Scientist: The target is a prophage protein, with this sequence: MKDLTLKFADRADFSAFMESIGYYDDESMQGDILIDVIGNVYKETGELTEDGEPVCVKEDGYFVNVRIINDAKKSSIFDKYAIVVEHQLRGWM

The starting design is a 64-residue minibinder: SGNRYFVYRKGDASVTVVVDERGNITHSVLNADDEAFDYELIREARRAFDKAVAAGVPLKVPIQ

Modelled complex:
Amino acid sequence: MKDLTLKFADRADFSAFMESIGYYDDESMQGDILIDVIGNVYKETGELTEDGEPVCVKEDGYFVNVRIINDAKKSSIFDKYAIVVEHQLRGWM
Amino acid sequence: SGNRYFVYRKGDASVTVVVDERGNITHSVLNADDEAFDYELIREARRAFDKAVAAGVPLKVPIQ
Repeated sequence: MKDLTLKFADRADFSAFMESIGYYDDESMQGDILIDVIGNVYKETGELTEDGEPVCVKEDGYFVNVRIINDAKKSSIFDKYAIVVEHQLRGWM
Repeated sequence: SGNRYFVYRKGDASVTVVVDERGNITHSVLNADDEAFDYELIREARRAFDKAVAAGVPLKVPIQ
């Protein structure tokens, strides 16, 4: 079992990739590769708006967690998008 | 990882507030189809998080 964090340019980039590998048409792949869409990531700057609300900045990218159940499936199809994160963005829920 | 999570749900959208071991919010993650909501939904989630912390509600941990 192998966990990866992927970074795409945006939601459309992620959707096009998943279509390109045929994920939604392949039941075997869906059983071996689990997808948890993290999505957009925002960080509070510490500043407040004039109305007193926290100011947030969107982190660049659109993030997806992948869990590969069967290690016989190669993770190399994700190499273009896989990143190394210092801290886990979100654990598997 | 020592991170903990608070999940705020509104319809089909969700925001996960990520909290480090020291209790600081490090970031928020949004799983929604409508990016027009992004900023407002994050603000709502932060307000809900603050209420939950004040009420002593325990934060979630990831499943192994």

Colleague: Every structure and binding outcome here is computed rather than measured.

Scientist: The first round is K60Y, at a binder loop lysine that rests against the target's M93. What happens?

Colleague: Predicted binding is reduced, and the variant has no reliable placement on the target. A rigid ring may fit beside that methionine less easily than a flexible lysine chain.

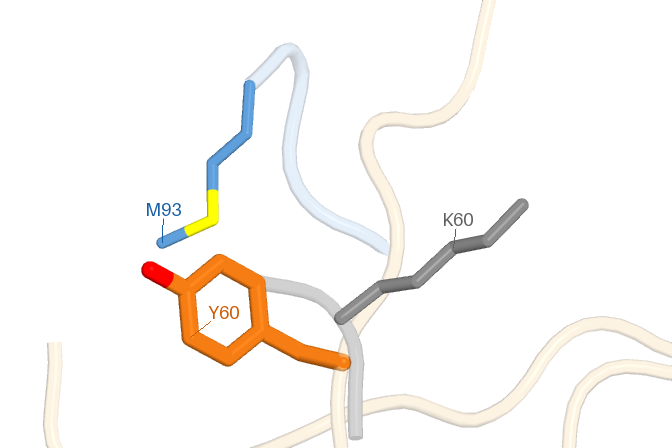
K60Y near target M93, with the old side chain gray, the new one orange and target residues blue. These views use one predicted model apiece and draw its polar contacts as dashes; some don't hold up in repeat predictions, and the text doesn't count them.

Scientist: Back on the starting design, what about R43M with P62I? The helix arginine touches target E53, and the loop proline touches target G91.

Colleague: Predicted affinity falls, leaving the pose uncertain. Losing a positive charge near the glutamate could matter, as could losing proline's stiffness, but the pair doesn't separate them.

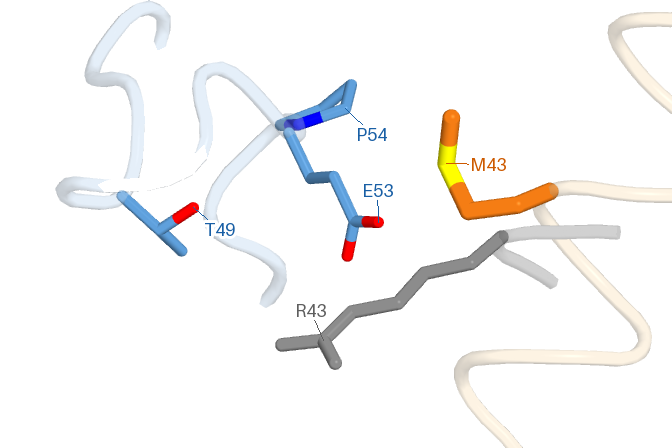
R43M with target T49, E53 and P54.

Scientist: Next come L30G and R46P. The leucine pairs its backbone with target N40 and leans on target Y42, while the arginine forms a salt bridge with target E44.

Colleague: Predicted binding is reduced, with no dependable contacts to inspect. Either edit might undermine the fold, since glycine loosens a strand and proline disrupts a helix.

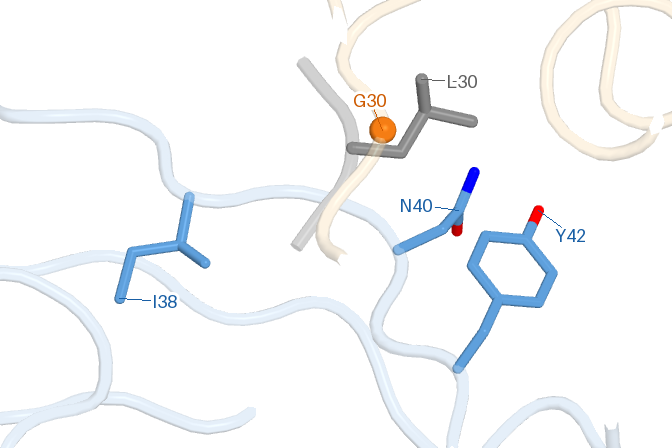
L30G beside target I38, N40 and Y42.

Scientist: And I42F with R46H? Both sit on the binder's helix, the isoleucine against target Y42 and the arginine paired with target E44.

Colleague: They lower predicted affinity, and the complex is unresolved. Phenylalanine may crowd the tyrosine, while the shorter, mostly neutral histidine probably cannot keep the salt bridge.

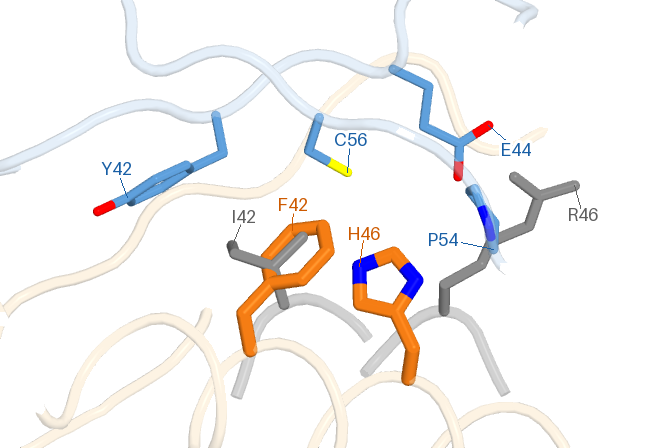
I42F and R46H among target Y42, E44, P54 and C56.

Scientist: How about D38E with R46Q? The helix aspartate hydrogen-bonds to target N40 and Y42 and touches that tyrosine, and the arginine again bridges to target E44.

Colleague: Predicted affinity falls sharply, and no credible pose emerges. Glutamate's extra carbon may misplace the hydrogen bonds, and glutamine removes a charge. Each replacement of binder R46 has a companion edit, so its own share is unknown.

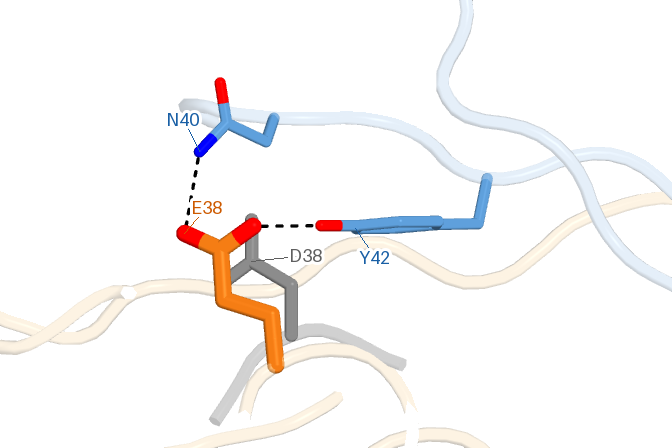
D38E next to target N40 and Y42.

Scientist: R47E comes alone, at a helix arginine that makes a salt bridge with target E53.

Colleague: Predicted binding is reduced. The new geometry is uncertain, but the charge reversal plausibly turns attraction into repulsion.

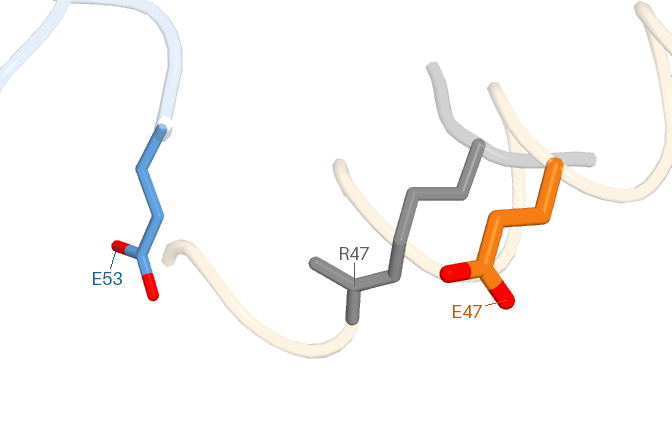
R47E with target E53.

Scientist: What does N31F do? That loop asparagine hydrogen-bonds to the backbone of target V37.

Colleague: It lowers predicted affinity and gives no trustworthy pose. Phenylalanine's side chain cannot make that hydrogen bond, which may be the cost.

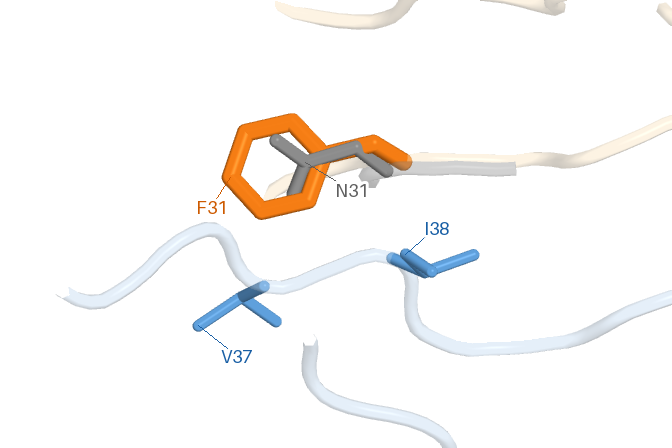
N31F near target V37 and I38.

Scientist: Then V7L with S28D. The valine, on the binder's first strand, grazes target M93. The serine, on its third, pairs backbones with target Y42.

Colleague: Predicted binding is reduced, and the binder's placement is unclear. Aspartate is a poor strand former and might disturb the pairing, though the leucine could also contribute.

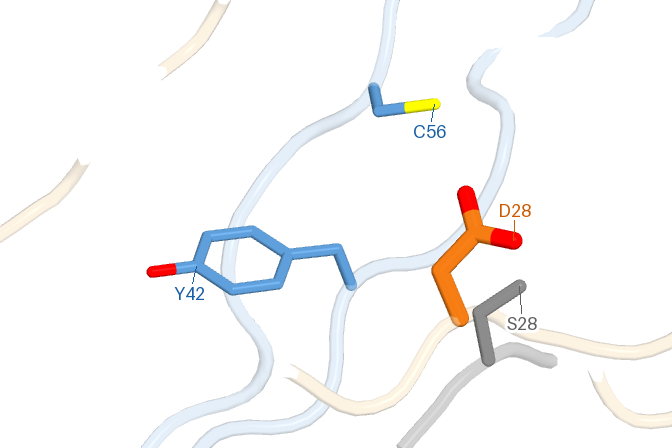
S28D alongside target Y42 and C56.

Scientist: What about I63V? This loop isoleucine shares a backbone hydrogen bond with target W92 and lies against target M93.

Colleague: Predicted binding is essentially unchanged, so the starting design remains the incumbent. Valine only brushes those two residues, suggesting that close contact there is dispensable in this pose.

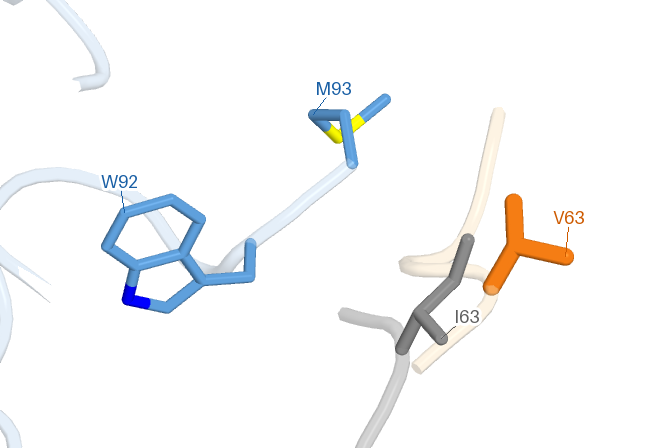
I63V with target W92 and M93.

Scientist: The next round is H27T, on the third strand. The histidine touches target V41 and L89 and hydrogen-bonds to the latter's backbone.

Colleague: Predicted binding is greatly improved, and this becomes the incumbent. The pose shifts: binder T27 pairs its backbone with target Y42, binder I25 pairs with and rests on target E44, and binder T26 meets target K43. Binder Y5 loses its contacts with target R90 and G91, and binder T16 its hydrogen bond to that arginine. Threonine favors strands, and removing histidine may free this one to pair better along the target's strand.

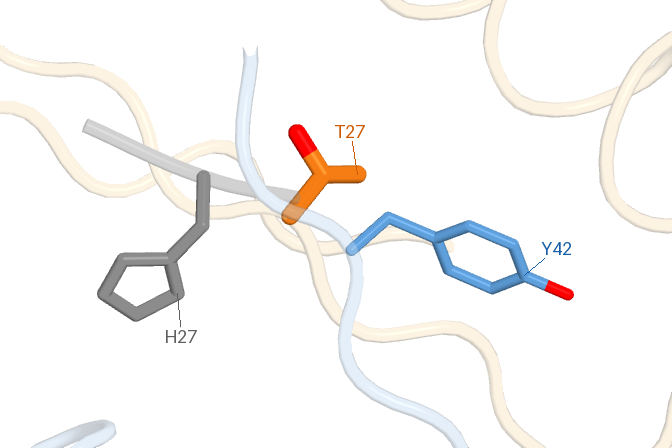
H27T at target Y42, with the old binder laid onto the new pose.

Scientist: With H27T carried forward, what does I25H do to that backbone pairing and packing at target E44?

Colleague: Predicted affinity falls. Histidine hardly reaches the glutamate, and binder R46 leaves target P54, although binder I63 gains contact with target M93. Branched isoleucine probably supports this end of the strand better.

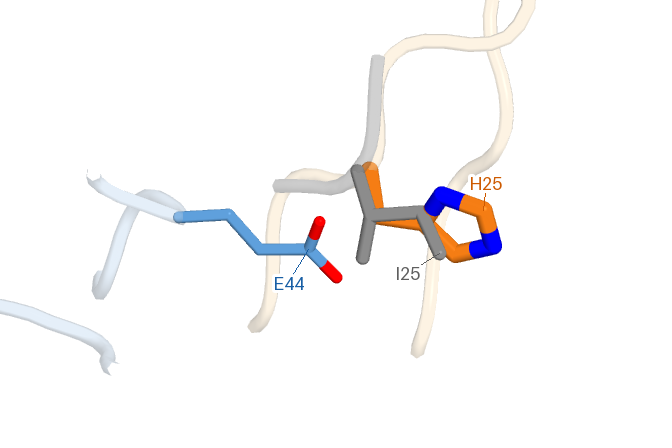
I25H beside target E44.

Scientist: And P62R, where the loop proline sits against target G91?

Colleague: Predicted binding is reduced. Arginine touches both target R90 and G91, and binder T16 regains its hydrogen bond to target R90, but binder I63 loses its backbone bond to target W92. Proline may hold the tail in a useful shape that added contacts don't replace.

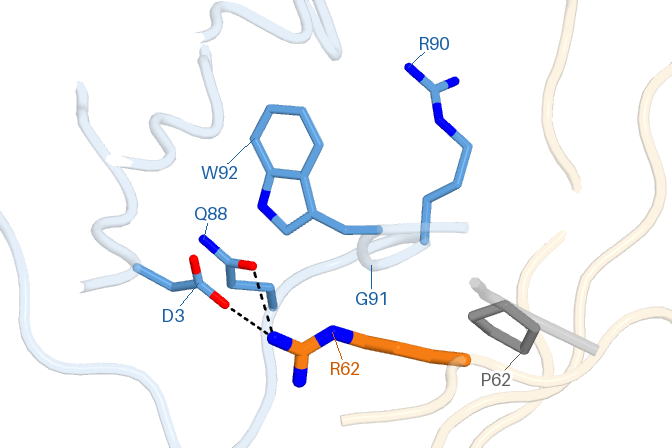
P62R among target D3, Q88, R90, G91 and W92.

Scientist: Now I25R with I63L. These isoleucines pair backbones with target E44 and W92, respectively, and the first also lies against its partner.

Colleague: Predicted affinity falls. Binder R25 makes a salt bridge with target E44 but loses the backbone bond. Binder L63 keeps its pairing and adds contact with target W92 and M93. Binder T16 also bonds to target R90, and binder R46 settles against target E44. Poorer strand pairing might outweigh these gains, but neither edit is isolated.

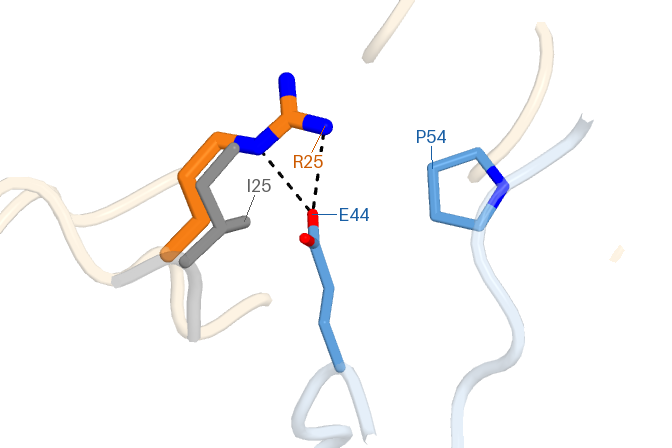
I25R near target E44 and P54.

Scientist: What about T27E, at the threonine whose backbone pairs with target Y42?

Colleague: There is a large drop in predicted affinity, and no convincing pose remains. Glutamate favors strands less and may put an unwelcome negative charge near target E44.

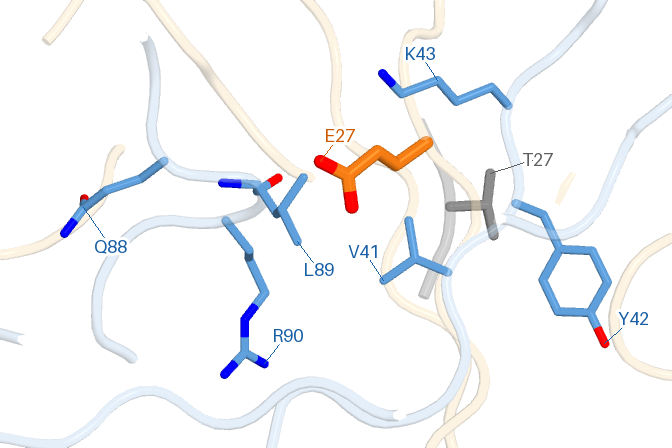
T27E laid onto the earlier design's pose, with target V41, Y42, K43, Q88, L89 and R90.

Scientist: Next are V18T and A48E. The valine, on the second strand, contacts target R90, while the helix alanine has no lasting target contact.

Colleague: Predicted binding is improved, and both join the incumbent. Threonine still meets target R90, and glutamate finds no steady partner. Binder I63 gains packing against target W92 and M93, while binder I25 loses its backbone bond to target E44, so that bond is apparently not essential. A more polar surface may help, but the contacts don't clearly explain the gain.

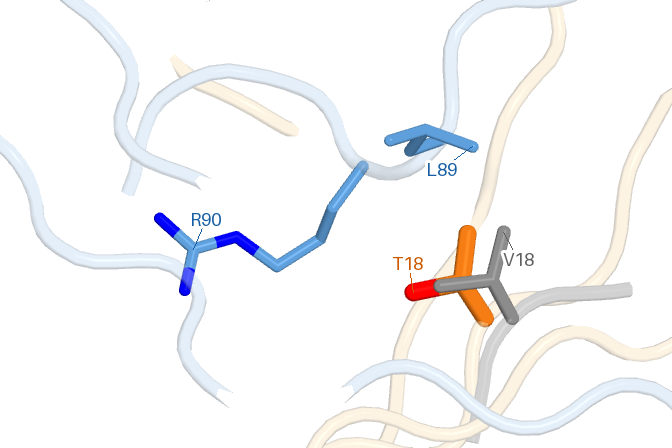
V18T with target L89 and R90.

Scientist: From there, T16G with N31Y? The second-strand threonine rests on target R90, and the loop asparagine now only skims target R11.

Colleague: Predicted binding is greatly reduced. Glycine loses the contact, and tyrosine still only skims its neighbor. Binder Y5 reaches target R90, and binder T18 and T26 reach target L89, but binder I63 stops packing against target W92. Glycine may loosen the sheet, and the ring may suit position 31 poorly, as with N31F.

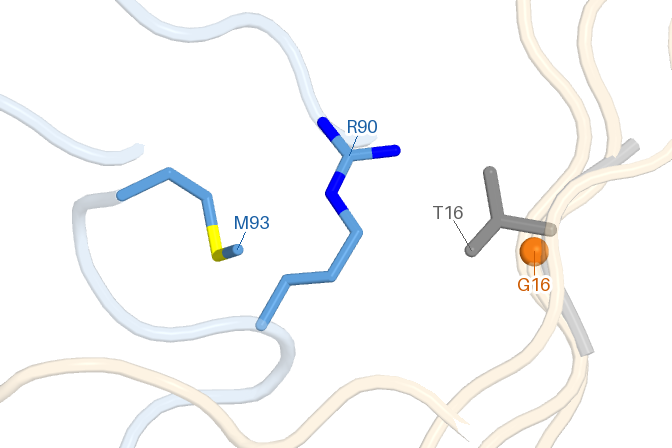
T16G near target R90 and M93.

Scientist: How do T27Y and Y39R fare? The threonine pairs backbones with target Y42, and the helix tyrosine lies against target Y42 and C56.

Colleague: Predicted affinity rises, making this the incumbent. Binder Y27 keeps the pairing, nestles against target Y42, E44 and C56, and hydrogen-bonds to that glutamate. Binder R39 touches target Y42 and bonds to the backbone of target C56. Binder I25 regains its pairing and binder E35 meets target Y42, while binder R43 and R46 lose packing with target E53 and P54, respectively. Fuller packing around the target's tyrosine likely helps, though the credit belongs to the pair.

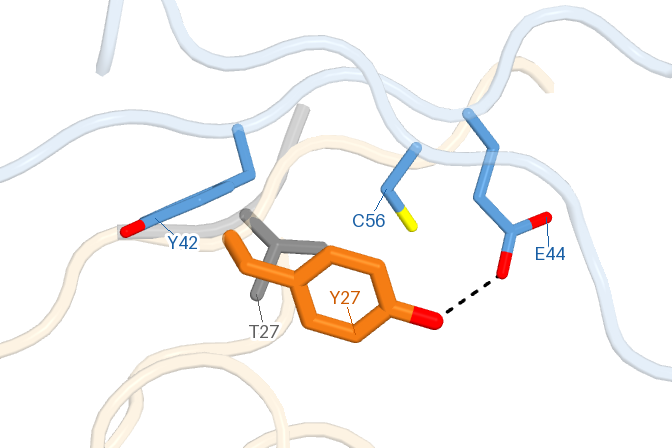
T27Y with target Y42, E44 and C56.

Scientist: And L30F, where the strand leucine now touches target V37?

Colleague: Predicted binding is reduced, so leucine stays. Phenylalanine touches the same valine, and the contacts leave the loss unexplained.

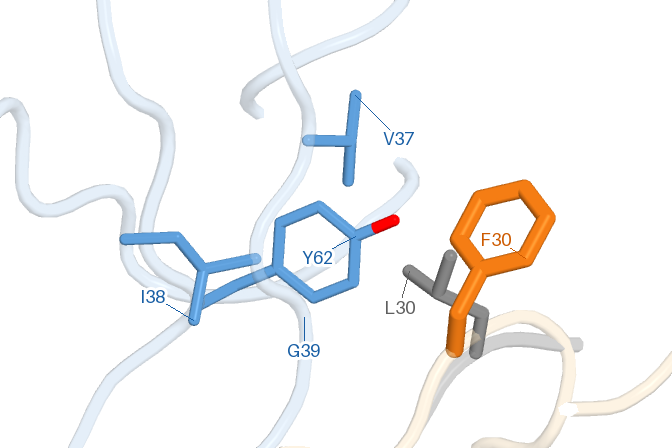
L30F among target V37, I38, G39 and Y62.

Scientist: Which design is best overall?

Colleague: The incumbent, with greatly improved predicted binding over the start. It carries V18T, H27Y by way of threonine, Y39R and A48E: SGNRYFVYRKGDASVTVTVDERGNITYSVLNADDEAFDRELIREARREFDKAVAAGVPLKVPIQ

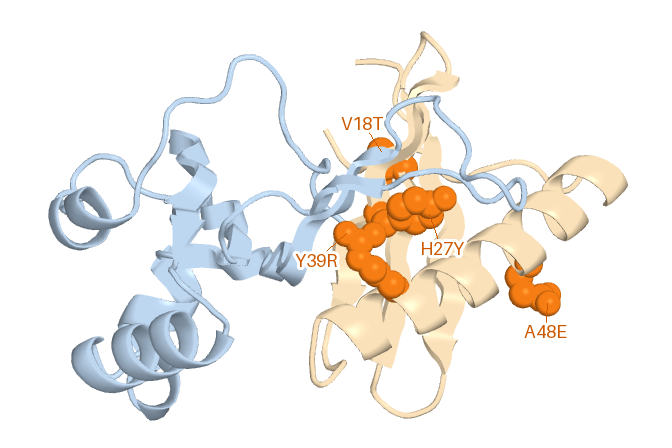
The final complex, with the target pale blue, the binder pale orange and side chains that differ from the start as orange spheres.

Scientist: So what does this target want from a binder?

Colleague: The predictions favor a strand that pairs with the target's own, joining binder I25, Y27 and V29 to target E44, Y42 and N40. Branched hydrophobic side chains serve at binder positions 25 and 29. Position 27 takes threonine or, better alongside R39, a tyrosine that both packs and hydrogen-bonds.

Target Y42 is the hub, surrounded by binder Y27, V29, E35, D38, R39 and I42, with the short aspartate bonding to both it and target N40. Around it, the favored design keeps binder R46 for a salt bridge to target E44, binder L30 against target V37, and the small, polar binder N31 bonded to target R11. At a second patch, binder Y5, T16, P62 and I63 cover target R90 through M93, with proline preferred at 62.

The predictions disfavor glutamate at binder positions 27 and 47, histidine at 25, and aromatic replacements at 30, 31 and 60. Less certainly, because the edits come in pairs, they argue against glycine in the strands, proline in the helix, and replacing binder D38 or R46.